# Fitting a minibinder to a strand and a helix on a DUF4160 protein

A binder for this site had to meet two kinds of surface at once. The target, a bacterial DUF4160 domain-containing protein, offered a largely polar strand and loop beside a helix that mixed positive charges with hydrophobic side chains. Covering such a surface strips water from its polar groups, a cost that new hydrogen bonds, salt bridges and close packing must repay.

Target sequence: MPTVLKVGPYRFFFYAGDRDEPPHIHIEREDKVAKFWLDPVRLQESGGFSRPEIGRLHKLMIEHQDGLRETWDEYFAD

Starting minibinder, 93 residues: NKKNKVEFLEEDEEGIEYFDFVFEGKSYVISVDKEEDLDNYDPEEIFVILIEEDGNNLLSSIISKKEKKKVLKAFVKLYKKEVKKGKLKPINQ

In the starting model, the binder's fifth strand ran along target residues Leu43 to Ser46, hydrogen bonding through binder Asn57, Leu58 and Ser60. Its fourth strand laid Phe47, Ile49 and Ile51 against the target helix, while acidic side chains paired with target Arg51 and Arg56.

All structures and outcomes here were computed, not measured in experiments. Each variant was built on, and compared with, the best design so far, called the incumbent.

## 1. L58K/S61D

L58K/S61D ranked far lower than the starting design. Binder Leu58 had rested against target Ser46 and Ile54, while binder Ser61 only grazed target Arg42 and His58. The variant could not be placed reliably on the target. A charge beside the hydrophobic Ile54 may have been costly, though either edit could have been responsible.

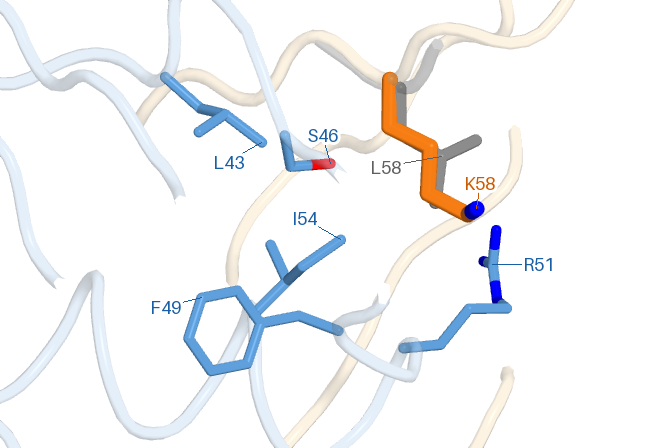
L58K among target Leu43, Ser46, Arg51 and Ile54, with the old side chain in gray, the new one in orange and target residues in blue. These views use one predicted model apiece and draw its polar contacts as dashes; only those that persist from model to model count as bonds in the text.

## 2. I49L/S60T

Predicted binding was much weaker with I49L/S60T. Binder Leu49 still touched target His58 but no longer reached Ile54. Binder Thr60 still hydrogen bonded to target Leu43 and His58, but the backbone-to-backbone bond with Leu43 was gone.

Nearby, binder Leu58 lost its hydrogen bond to target Ser46 and its contact with Ile54, and binder Leu59 left target Gln44. Moving or adding a single methyl group at each position was apparently enough to disturb the strand pairing.

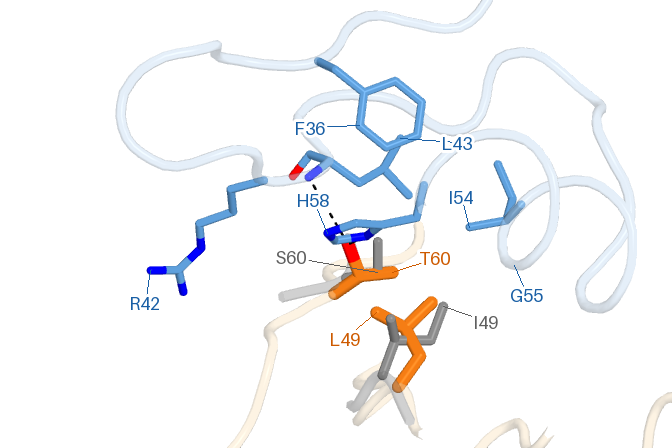
I49L and S60T with target Leu43, Ile54 and His58.

## 3. E10A/L58Y

E10A/L58Y was predicted to be severely damaging. Alanine cut back a binder glutamate that had touched target Pro52, and tyrosine replaced the leucine beside target Ser46 and Ile54. No dependable complex emerged, so crowding by the larger ring was only a possible explanation.

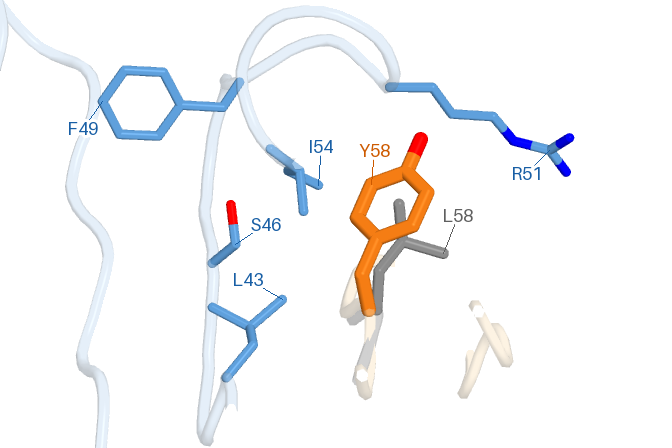
L58Y beside target Ser46, Phe49, Arg51 and Ile54.

## 4. Y18S/S61T

Y18S/S61T outperformed the starting design in silico and became the incumbent. Binder Tyr18 had covered target Pro52 and Arg56, whereas serine only brushed Pro52. On the fifth strand, Thr61 turned a glancing contact with target Arg42 into steady packing.

Threonine generally favors strands, which may have helped. However, binder Phe47 also lost target Ile62 and binder Leu58 lost target Ile54, so the contacts did not fully explain the gain.

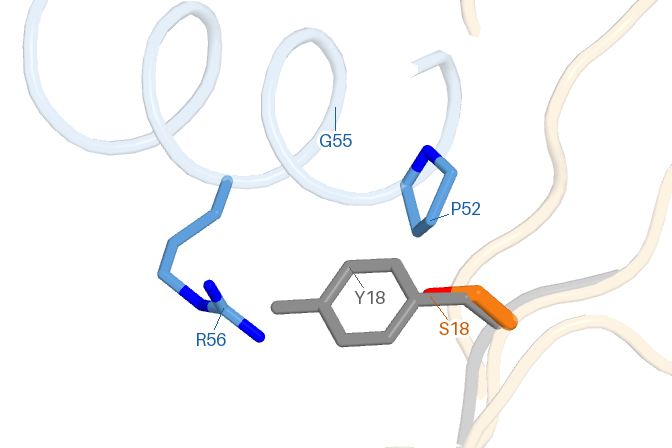
Y18S facing target Pro52, Gly55 and Arg56.

## 5. E10M/N57W

E10M/N57W was expected to hurt badly. In the incumbent, binder Glu10 touched target Pro52 and formed a salt bridge with Arg56, which methionine could not do. Binder Asn57 hydrogen bonded to the target backbone at Gln44 and Ser46, and to the Ser46 side chain. Tryptophan probably could not replace that compact amide, though there was no trustworthy pose to inspect.

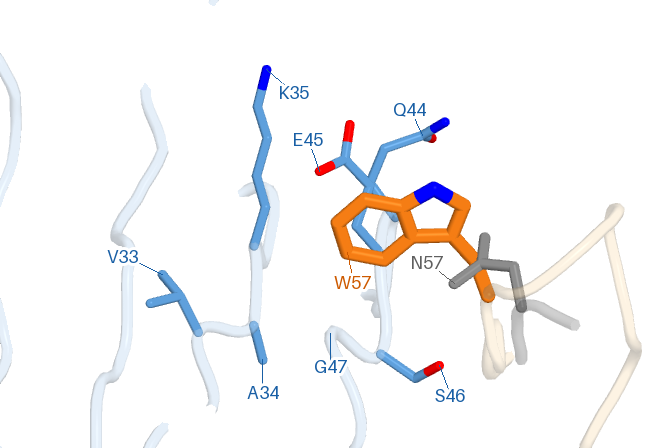
N57W, laid onto the earlier design's pose, near target Gln44, Glu45, Ser46 and Gly47.

## 6. E10W/L58K

With E10W/L58K, the design ranked far below the incumbent. The edits removed the binder acid paired with target Arg56 and put a positive charge where binder Leu58 had touched target Ser46 and Arg51. No reliable pose was found, but both changes plausibly worsened the charge match with the basic helix.

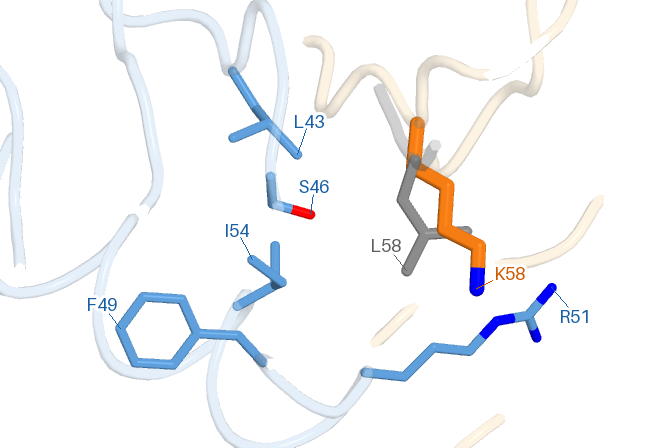
L58K near target Ser46, Arg51 and Ile54.

## 7. L9V/I62Y

L9V/I62Y underperformed in silico by a wide margin. Binder Leu9 had leaned on target Pro52, and binder Ile62 on His58 and Ile62 of the target. Valine might have fallen short, or tyrosine might have been too bulky, but the modelled complex was too uncertain to tell.

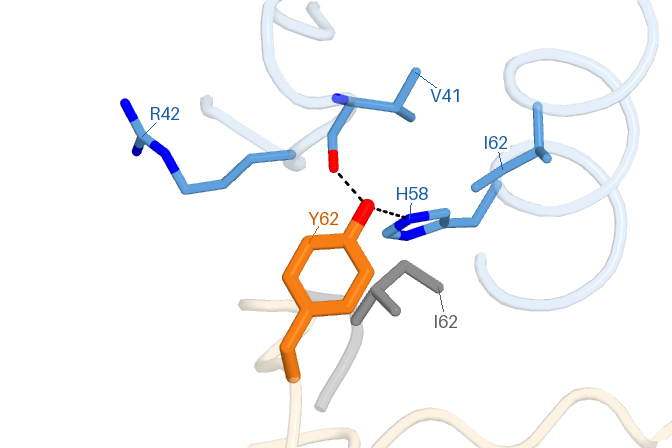
Binder edit I62Y with target Arg42, His58 and Ile62.

## 8. I51Q/L58Y

For I51Q/L58Y, predicted binding was far weaker. Binder Ile51 and Leu58 had both lain against target Arg51, whose long side chain offers a hydrocarbon surface as well as a charge. The variant had no convincing placement. Tyrosine at position 58 had now fared poorly with different partner edits, which cast suspicion on it without isolating it.

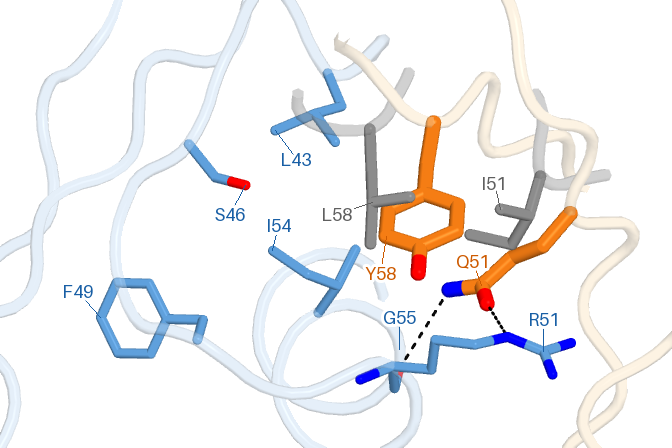
I51Q and L58Y around target Ser46, Arg51 and Ile54.

## 9. L59F/K87E

L59F/K87E was predicted to be highly damaging. Binder Leu59 had sat against target Gln44, while binder Lys87, in a loop, made no lasting contact with the target. That made the ring on the fifth strand the likelier cause, although without a reliable pose an indirect effect of the charge reversal remained possible.

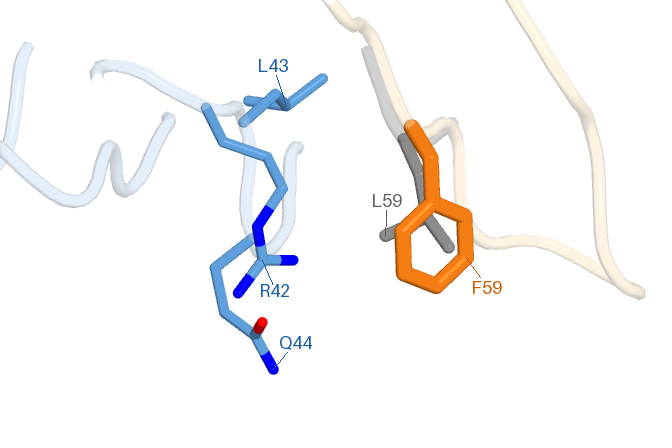
L59F alongside target Arg42, Leu43 and Gln44.

## 10. S18R/I62E

S18R/I62E was predicted to be advantageous, and both edits were carried forward. Binder Arg18 reached target Pro52 and Arg56, restoring contacts that tyrosine had once made, despite sharing a charge with Arg56. Binder Glu62 stayed against target Ile62 but gave up His58.

Elsewhere, binder Glu13 gained a salt bridge to target Arg56, and binder Phe47 and Leu58 recovered target Ile62 and Ile54, respectively. Fuller coverage of the helix probably contributed, but neither edit could be credited alone.

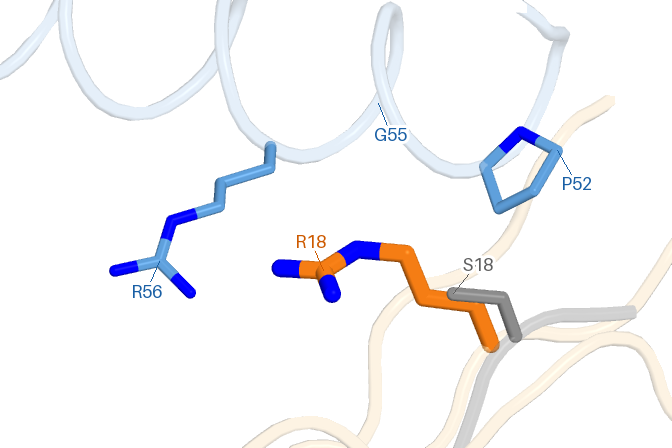
S18R opposite target Pro52, Gly55 and Arg56.

## 11. D20W/F47W

D20W/F47W ranked lower than the new incumbent. Binder Trp20 still touched target Arg51 but could not keep the salt bridge. Binder Trp47 met only target Lys59, where phenylalanine had also spanned His58 and Ile62.

Binder Ile49 and Leu58 both lost target Ile54, and binder Arg18 lost target Pro52. Gains that included salt bridges from binder Glu10 and Glu14 to target Arg56 and Lys59 apparently did not offset the poorer fit.

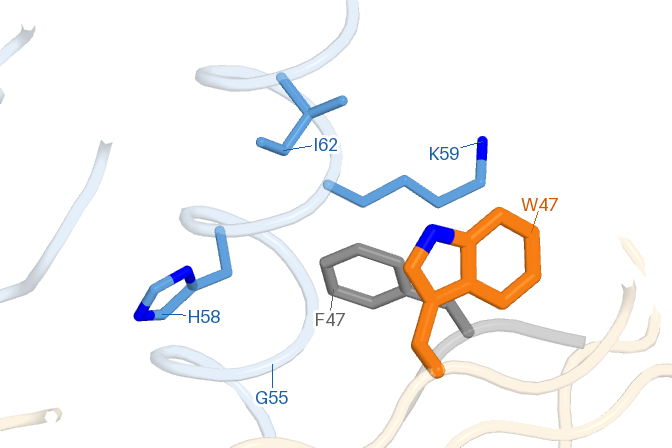
F47W by target His58, Lys59 and Ile62.

## 12. R18K/N57Y

R18K/N57Y greatly underperformed the incumbent in silico. Lysine kept the charge but shortened the binder side chain facing target Pro52 and Arg56. Tyrosine removed the amide that bonded to target Gln44 and Ser46. As in variant 5, a ring at position 57 coincided with an unreliable pose, suggesting that those hydrogen bonds mattered.

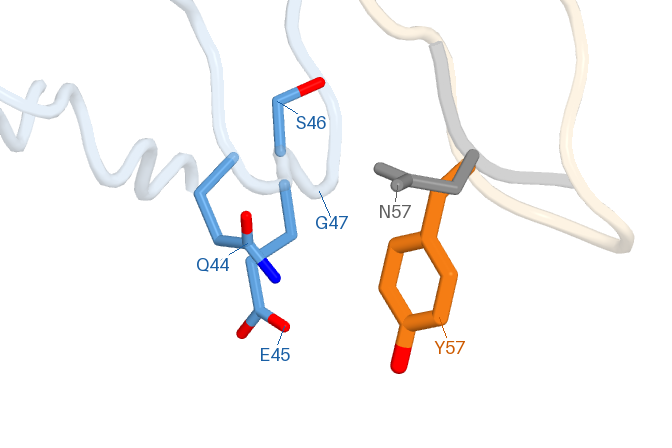
N57Y next to target Gln44, Glu45, Ser46 and Gly47.

## 13. I51K/E53Y

I51K/E53Y was expected to hurt severely. Binder Ile51 had rested on target Arg51, with binder Glu53 just within reach of it. Adding a positive charge and removing a negative one beside that arginine was probably unfavorable, though the variant gave no dependable structure to confirm it.

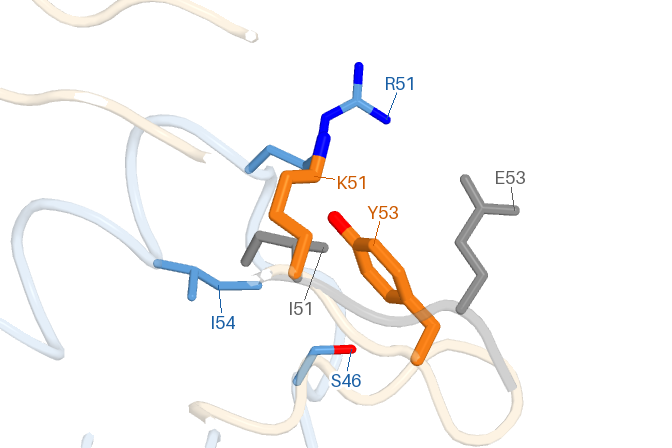
I51K and E53Y, laid onto the earlier design's pose, with target Ser46, Arg51 and Ile54.

## 14. S60T/E62G

S60T/E62G left predicted binding much weaker. Binder Thr60 added packing against target His58 but again lost the backbone-to-backbone bond with Leu43. Binder Gly62, lacking a side chain, let go of target Ile62. Binder Leu58 shifted from target Ile54 to Arg51, and binder Arg18 and Thr61 lost target Pro52 and Arg42, respectively.

Both variants containing S60T lost the same backbone bond, suggesting that the extra methyl group interfered with close strand pairing.

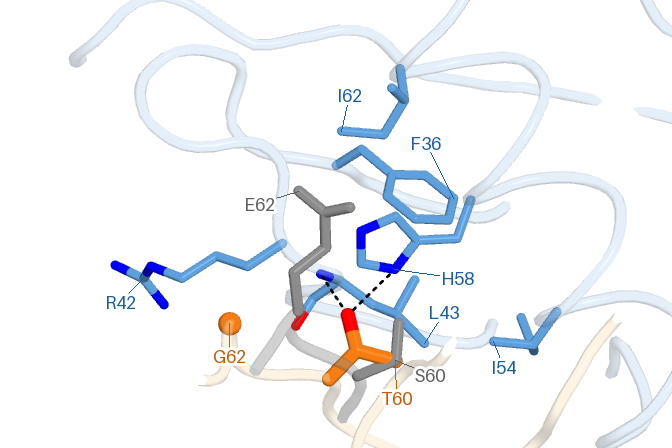
S60T and E62G with target Arg42, Leu43, His58 and Ile62.

## 15. F47V/L59F

The F47V/L59F variant ranked far lower. Binder Val47 only skimmed target His58, giving up the broad contact across His58, Lys59 and Ile62, while binder Phe59 kept the contact with target Gln44.

Binder Ile49 lost target Ile54, and binder Ser60 lost its packing against target Leu43 and its hydrogen bond to His58. Binder Glu10 gained a salt bridge to target Arg56, but binder Glu14 approached the like charge of target Glu63. Valine seemed too small, although L59F had also appeared in the damaging variant 9.

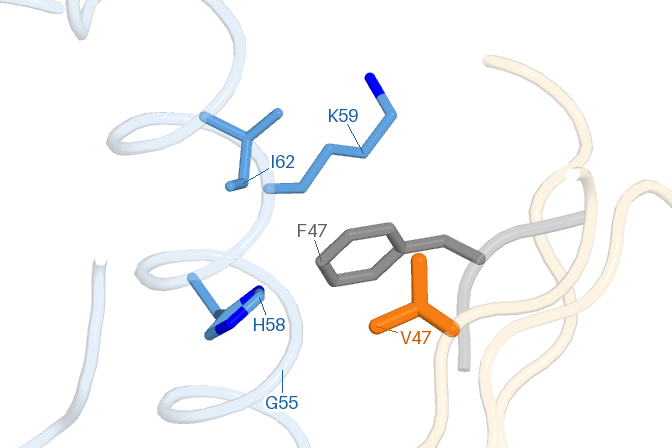
F47V facing target His58, Lys59 and Ile62.

## 16. D20L/S27E

Predicted binding was stronger with D20L/S27E, which became the incumbent. Binder Leu20 gave up the aspartate's salt bridge and hardly reached target Arg51. On the neighboring binder strand, Glu27 lay against that arginine and took over the salt bridge, where serine had made no steady contact. Binder Leu58 also traded packing against target Ser46 for Arg51.

Unlike variant 11, this pair replaced the acid it removed, which may explain why Asp20 could be spared.

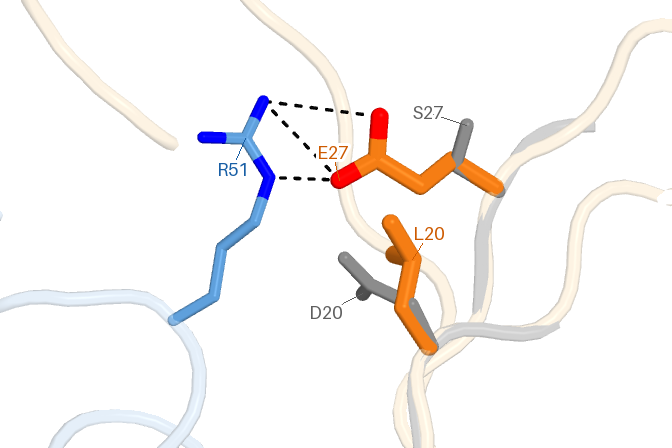
D20L and S27E around target Arg51.

## The resulting design

Variant 16 was the best overall and ranked far higher than the start, with a confidently predicted interface. Its net edits were Y18R/D20L/S27E/S61T/I62E.

Final sequence: NKKNKVEFLEEDEEGIERFLFVFEGKEYVISVDKEEDLDNYDPEEIFVILIEEDGNNLLSTEISKKEKKKVLKAFVKLYKKEVKKGKLKPINQ

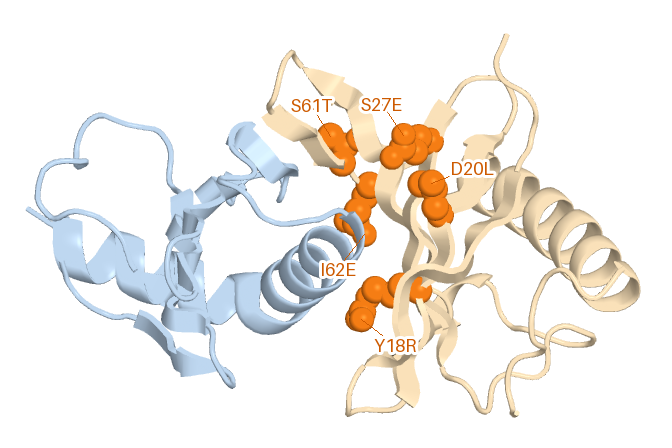
The whole final complex, with the target in pale blue, the binder in pale orange and side chains that differ from the start as orange spheres.

## What this target wants from a binder

Because edits came in pairs, these preferences were inferred. Along the target strand and loop, the predictions favored a closely paired binder strand: Asn57 bonding to target Gln44 and Ser46, leucines at 58 and 59, and a small Ser60 bonding to target Leu43 and His58. Threonine suited binder position 61, against target Arg42.

On the helix, they favored hydrophobic side chains of matching size, with binder Phe47 across target His58, Lys59 and Ile62, binder Ile49 and Leu58 on target Ile54, and binder Leu9 on target Pro52. Long side chains at binder Arg18 and Glu62 extended that coverage. Acids met the target's arginines, with binder Glu27 and Glu53 at Arg51 and binder Glu13 at Arg56, although the position supplying each acid could vary.

The predictions disfavored variants with lysine at binder 51 or 58, rings at 57 to 59, threonine at 60, valine or tryptophan at 47, or tyrosine or glycine at 62. Overall, they favored preserving the strand pairing and its neighboring hydrophobic contacts while adjusting charge and reach around them.